An antibody Fv against a YjgF family protein from Acinetobacter

How does an antibody grip a surface where greasy side chains lie among charged and polar ones? Burying the hydrocarbon is favorable, but every carboxylate or amide stripped of water along the way needs a new partner. That was the problem posed by this site on a YjgF family translation initiation inhibitor from Acinetobacter.

The target sequence was: MKTTSTPRTSCLNILNPETLYNPQPFAYSHVVEVQNFRRILHIAGQGGETRDGELSAVFAEQVWQAFHNLESALHAVDATLQDVAVLRVLIVEHSVEKHTVLIEIMQQLWRNQAFPACTLIPVSGLALTTMLFEVEATAYTV

The starting Fv was: VH: EVQLVESGGGLVQPGGSLRLSCAASGLTSKFYLESWVRQAPGKGLEWVSVFGINEPLDNADSVKGRFTISRDNSKNTLYLQMNSLRAEDTAVYYCARHDLGGDSAVWGQGTTVTVSS VL: DIQMTQSPSSLSASVGDRVTITCRASQSIDVFLNWYQQKPGKAPKLLIYAASKLQSGVPSRFSGSGSGTDFTLTISSLQPEDFAIYYCQELLGSGGIYTFGPGTKVDIK

The predicted pose of the binder on its target:
Amino acid sequence: MKTTSTPRTSCLNILNPETLYNPQPFAYSHVVEVQNFRRILHIAGQGGETRDGELSAVFAEQVWQAFHNLESALHAVDATLQDVAVLRVLIVEHSVEKHTVLIEIMQQLWRNQAFPACTLIPVSGLALTTMLFEVEATAYTV
Amino acid sequence: EVQLVESGGGLVQPGGSLRLSCAASGLTSKFYLESWVRQAPGKGLEWVSVFGINEPLDNADSVKGRFTISRDNSKNTLYLQMNSLRAEDTAVYYCARHDLGGDSAVWGQGTTVTVSS
Amino acid sequence: DIQMTQSPSSLSASVGDRVTITCRASQSIDVFLNWYQQKPGKAPKLLIYAASKLQSGVPSRFSGSGSGTDFTLTISSLQPEDFAIYYCQELLGSGGIYTFGPGTKVDIK
């Protein structure tokens, strides 16, 4: 078995098999192995709305705010983005330009650290008609 | 229209320091990446340092530990502090900006740094 | 890091010729690739973004194609103002690093 392994936290291990293309430039990992954890943290999908419920019409601003909201939810339970094992990303009217925005933001948030597993799902719409982006996460801590 | 103007280049001895500035005008977006890209005489383009949305991201290995990128948002100005300069740092230094979403790239005119004894 | 190569390193051509320049990435970058033109003493000018999309104000004789690892810039009928150096650049940005190809010089034959 040929794999590359990057320890990220005491319970998360990143595995990117050499038999698969390198996912790091696309800001995700193929496998996140979880062992010896005490808590599973399910973070509901986060949209781009601010604390006051305002939602920018600009996709990049919604993405940045959504990840900020995800980070706030994690901090409330003593976790960080580094504890996230898997993301699910929902994008209304997906495009190359929107994919670029997502990758650039995720690269900055994880800053060459081992990225979570991720599924990107193009969708026709989200809970509010003005929502363009949503991110759901599952995290694990000791 | 975004315009970028570099300044601060000049002649400096090896081991010296310079600070480059890149003043931006005509802002249209909050989310962009800004970088320093250099070009030695007769050579290709080489990225040097990148400033992300709200903090520095990375430096090229050839300048790591010697160069520091920073930004003053109140002055809409990007900086490159260059210390311990070497002859191989001689180049035209460009600042460049691209908005997230990939639909524009703006370059300044460049400022020349010459490191020579 | 993603490494970029270009071929040829230089070429000589006549006005009116069709010119083809290739760029190869060391791993798939999908369509996250830009092409630039640089004339002596000038900053690079963006020609093509997202591998194939023509930047506003760029003449239609320029076109780009490719995805994955192999990309092509084509000038359908070379003009006198097209003699320059052409660079590709990956925009995938692993850790904020955006790698340029080494450049292709297009000279008058």

All the structures here were predicted, and every verdict on binding was computed from them, with nothing measured. HC and LC mark the binder's heavy and light chains, each numbered sequentially, and residues without a chain label belong to the target. Each variant was made from, and compared with, the best design so far, which I will call the reference.

At the start, HC Phe31 lay against helical Ala60, Glu61 and Trp64, while HC Glu55 formed a salt bridge with Arg111. HC Leu100 rested on Glu104 and Ile105 in another helix. LC Phe32 and LC Leu92 covered a hydrophobic patch around Phe26 and Ile103, and LC Lys53 paired with Glu97.

LC Leu92Phe with LC Gly95Asn left the predicted hold on the target far looser than the reference's. In CDR-L3, the leucine had fitted against Pro25, Phe26 and Ile103, and the glycine backbone had hydrogen-bonded to Gln107. The variant could not be placed with confidence, so crowding by the larger ring is only a guess.

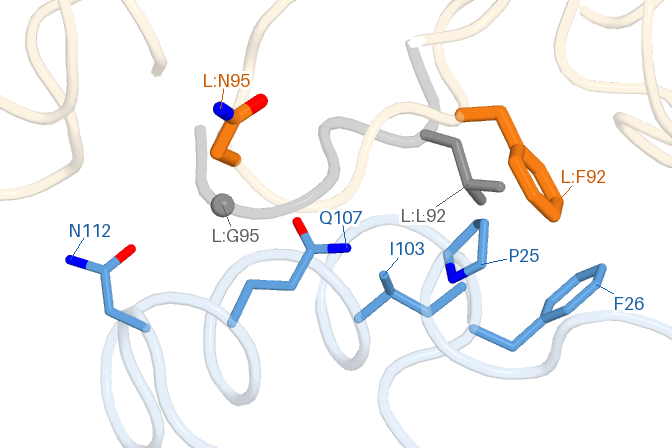
LC Leu92Phe and LC Gly95Asn near Pro25, Phe26, Ile103 and Gln107, with old side chains gray, new ones orange and target residues blue. Only one of the repeated predictions is pictured each time, with dashes for its possible hydrogen bonds; the discussion ignores those that don't recur across predictions.

In the variant with HC Leu100Ile, HC Gly101Asn and LC Gly95Pro, computed recognition was far poorer. The leucine's contacts with Glu104 and Ile105 and the backbone bond to Gln107 were both at stake, and no reliable pose emerged. Replacing glycines may have restricted both CDR3 loops, but the changes could not be judged separately.

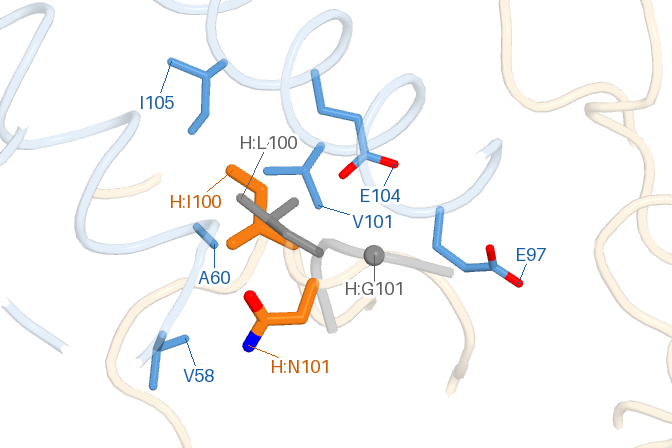
HC Leu100Ile and HC Gly101Asn with Glu97, Val101, Glu104 and Ile105.

The predicted outcome of HC Leu100Ile with LC Ile29Val was a less stable complex, again with an uncertain pose. LC Ile29 had only grazed Phe26, whereas HC Leu100 had sat against the helix. Isoleucine branches closer to the backbone and might fit there less well, although the valine could have disturbed CDR-L1.

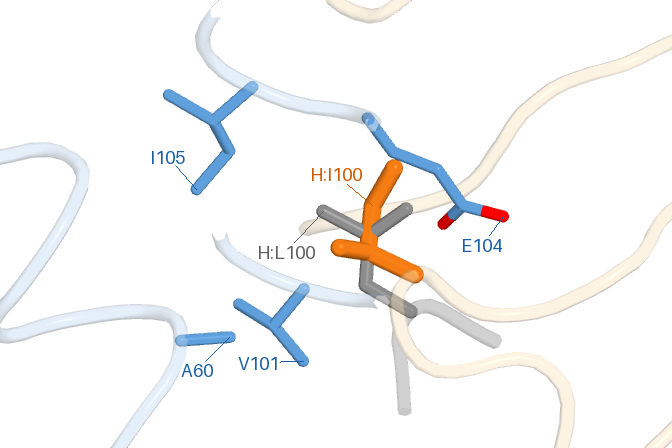
HC Leu100Ile beside Val101, Glu104 and Ile105.

HC Pro56Ala, LC Ala50Phe, LC Leu91His and LC Leu92Val together tightened the modelled hold. The new CDR-L2 ring lay on Val96 and Glu97, where alanine had hardly reached. The valine kept Pro25 and Phe26 but gave up Ile103, and the histidine only brushed Thr100 and Glu104. HC position 56 lost its backbone bond to Arg111, while HC Asn54 gained a hydrogen bond to Gln108. No single change could claim the gain, and all four were carried into the new reference.

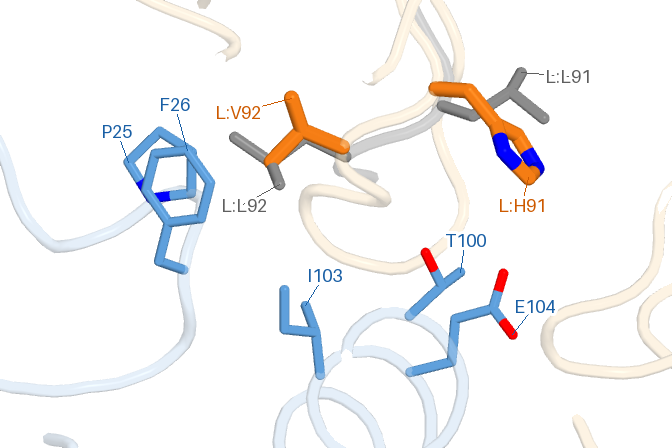
LC Leu92Val and LC Leu91His with Pro25, Phe26, Thr100 and Glu104.

With LC Ser94Pro and LC Gly95Leu, predicted recognition was about equal to the reference's. The proline, like the serine, made little contact. The leucine kept the backbone bond to Gln107 and leaned on Arg111, but the bond to Asn112 went, as did LC Phe32's contact with Val96. Gains and losses seemingly cancelled, and the reference stayed.

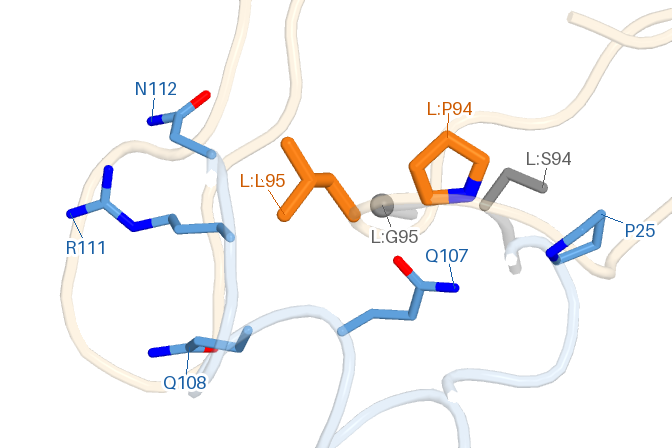
LC Gly95Leu and LC Ser94Pro near Gln107, Arg111 and Asn112.

Combining HC Gly52Thr, HC Leu57Ser, HC Gly101Tyr and LC Val92Gln greatly destabilized the computed complex, leaving no trustworthy pose. Polar groups replaced the leucine on Gln108 and the valine on Pro25 and Phe26, and a bulky ring replaced a glycine whose backbone bonded to Glu104. Any of these could have been costly.

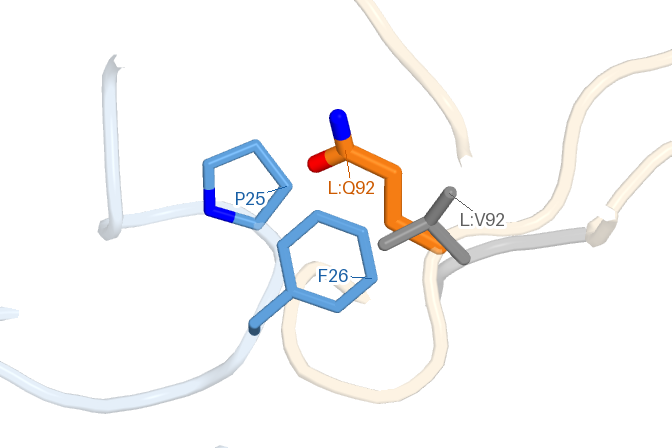
LC Val92Gln beside Pro25 and Phe26, with the variant laid onto the earlier design's pose.

HC Leu33Tyr with LC Ser94Pro and LC Gly95Leu made the predicted hold far tighter. The LC pair alone had been neutral, so the tyrosine made the difference, at least in their company. Curiously, it touched Glu104 less than the old leucine had. LC Leu95 now packed against that glutamate, LC His91 hydrogen-bonded to it in place of HC His98, and LC Pro94 met Asn112. I would infer that the tyrosine worked indirectly, by rearranging its neighbors. This became the reference, even though HC Asp103 now sat near the like-charged Glu97.

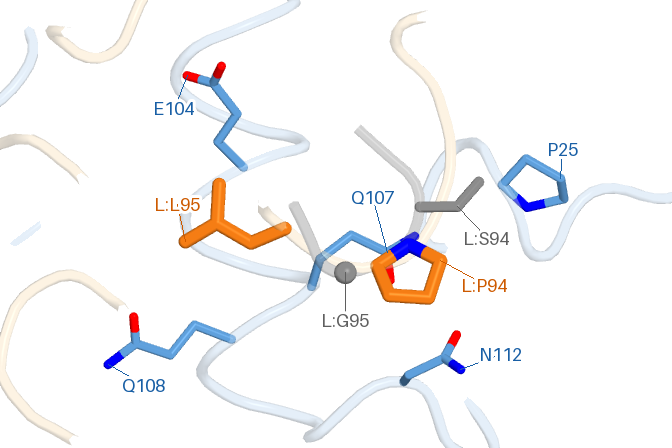
LC Gly95Leu and LC Ser94Pro with Glu104, Gln107, Gln108 and Asn112.

In the HC Glu55Ser and HC Leu100Ile variant, modelled recognition was poorer. Serine traded the Arg111 salt bridge for a hydrogen bond to Gln108, and isoleucine shifted from Ile105 toward Val101 while keeping Glu104. LC His91 also lost its bond to Glu104. A small neutral hydroxyl was plausibly a poor substitute for a charge pair, though the isoleucine may have shared the blame.

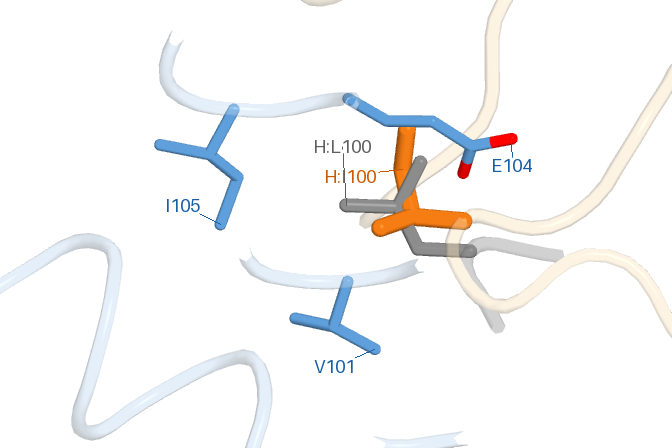
HC Leu100Ile among Val101, Glu104 and Ile105.

The predicted outcome of HC Ala56Asn with LC Ile29Gln was a much less stable complex, with no dependable pose. The old residues had only skimmed Arg111 and Phe26, respectively, so their contacts did not explain the result. Perhaps the isoleucine had been supporting its own loop.

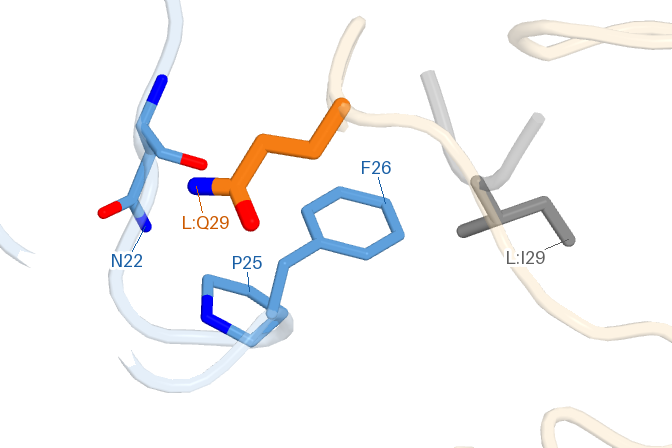
LC Ile29Gln near Asn22, Pro25 and Phe26, with the variant laid onto the earlier design's pose.

HC Asp103Glu with LC Pro94Asp loosened the computed hold. The longer CDR-H3 acid now pressed against Glu97, which probably sharpened the repulsion between them. The new aspartate lacked the proline's contact with Asn112, and the bond from LC His91 to Glu104 disappeared.

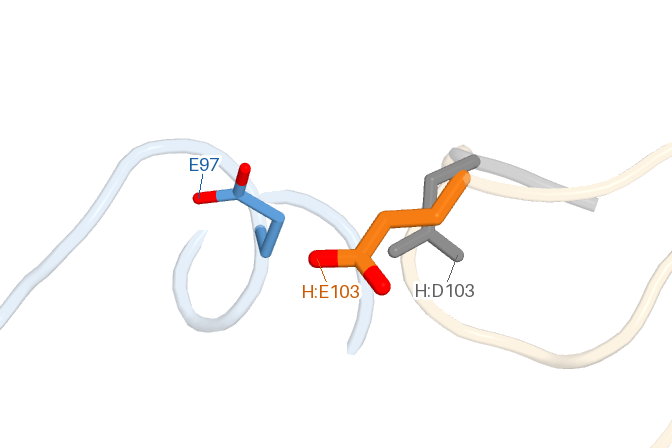
HC Asp103Glu next to Glu97.

For HC Leu100Met, LC Val31Leu and LC Gly93Arg, predicted recognition was far poorer, and the pose was unresolved. The HC leucine had covered Glu104 and Ile105, whereas the valine had scarcely met Val96. The glycine had made a backbone-to-backbone hydrogen bond with Pro25, a close approach that might leave no room for arginine.

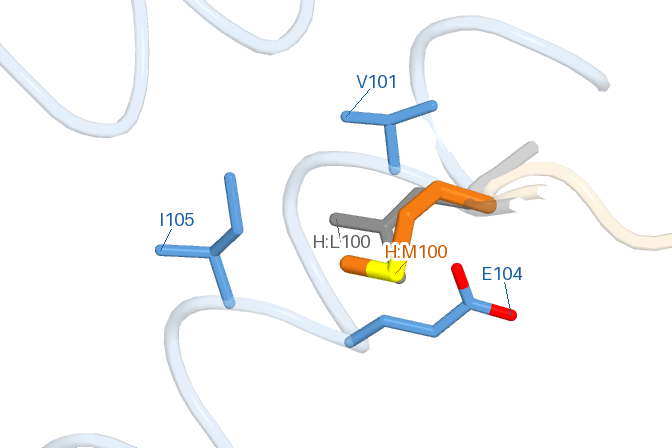
HC Leu100Met with Val101, Glu104 and Ile105.

Introducing HC Gly102His and LC Val31Phe destabilized the modelled complex. Neither ring found a steady partner, where the old residues had at least lightly touched the target. LC Phe32 slipped off Val96 and LC Phe50 off Glu97, suggesting that the added bulk displaced useful neighbors.

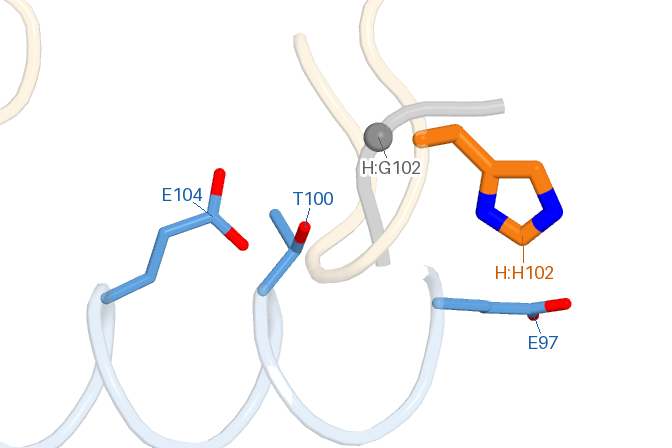
HC Gly102His near Glu97, Thr100 and Glu104.

HC Phe31Trp with LC Phe50Ala left the predicted hold tighter. The tryptophan kept Ala60, Glu61 and Trp64, presumably covering them more broadly. The restored alanine retained only Val96, but framework residue LC Tyr49 now packed on Glu97 and hydrogen-bonded to it, and HC Asp103 was no longer close to that acid. Either change could have supplied the benefit, and both entered the reference.

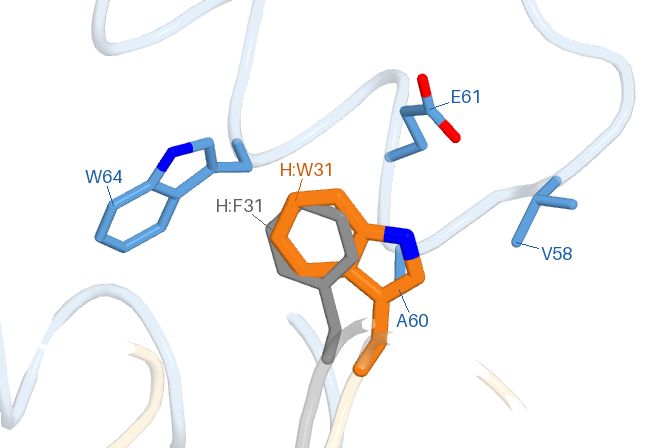
HC Phe31Trp against Ala60, Glu61 and Trp64.

In the LC Gly93Asn and LC Pro94Thr variant, computed recognition was far poorer. The backbone bond to Pro25 vanished, and the asparagine made only glancing contacts. Position 94 touched little before or after, which pointed toward the glycine, although losing proline could also have reshaped the loop.

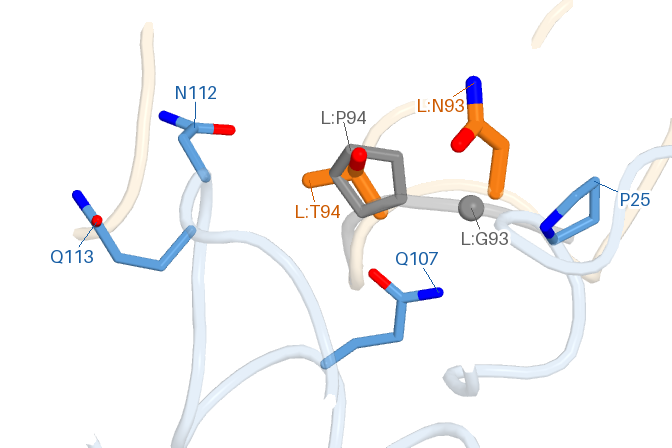
LC Gly93Asn and LC Pro94Thr with Pro25, Gln107 and Asn112.

The predicted outcome of HC Asn54Glu, LC Tyr49Arg, LC Lys53Arg and LC Gly93Leu was a greatly destabilized complex. The glutamate gained contact with Trp64, and LC Arg53 preserved the salt bridge to Glu97, but LC Arg49 barely reached that acid despite its favorable charge. The Pro25 backbone bond was lost again, along with CDR-L1 contacts to Asn22 and Phe26, consistent with the light chain pulling away from that loop.

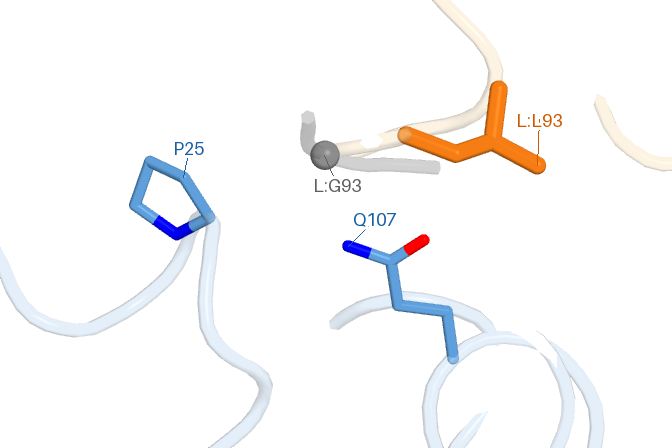
LC Gly93Leu near Pro25 and Gln107.

The best design overall was therefore the one made by HC Phe31Trp and LC Phe50Ala. Relative to the start, it carried HC Phe31Trp, HC Leu33Tyr, HC Pro56Ala, LC Leu91His, LC Leu92Val, LC Ser94Pro and LC Gly95Leu. Its interface was confidently modelled, and it was predicted to bind far better than the starting Fv.

Its sequence was: VH: EVQLVESGGGLVQPGGSLRLSCAASGLTSKWYYESWVRQAPGKGLEWVSVFGINEALDNADSVKGRFTISRDNSKNTLYLQMNSLRAEDTAVYYCARHDLGGDSAVWGQGTTVTVSS VL: DIQMTQSPSSLSASVGDRVTITCRASQSIDVFLNWYQQKPGKAPKLLIYAASKLQSGVPSRFSGSGSGTDFTLTISSLQPEDFAIYYCQEHVGPLGIYTFGPGTKVDIK

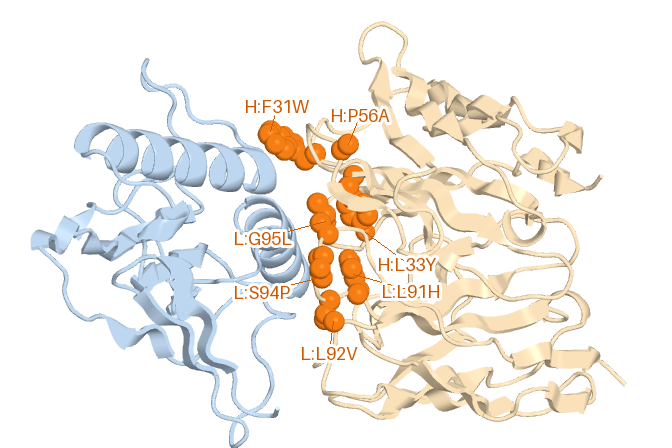
The whole final complex, with the target pale blue, the binder pale orange and side chains that differ from the start as orange spheres.

So what did this target want? The predictions favored a large aromatic at HC 31 against Trp64, leucine at HC 100 on Glu104 and Ile105, and nonpolar cover for Phe26 from LC Phe32 and a compact LC Val92. They favored partners for the charges: HC Glu55 for Arg111, LC Lys53 and LC Tyr49 for Glu97, and LC His91 for Glu104. The clearest individual gain came from tyrosine at HC 33, in the presence of LC Pro94 and LC Leu95.

The predictions disfavored every variant that replaced LC Gly93 or HC Gly101, whose backbones bonded to Pro25 and Glu104, and every one that replaced HC Leu100 or LC Ile29. They also argued against a longer acid near Glu97 and against rings at HC 102 and LC 31. Those changes always came with others, so each warning remains an inference.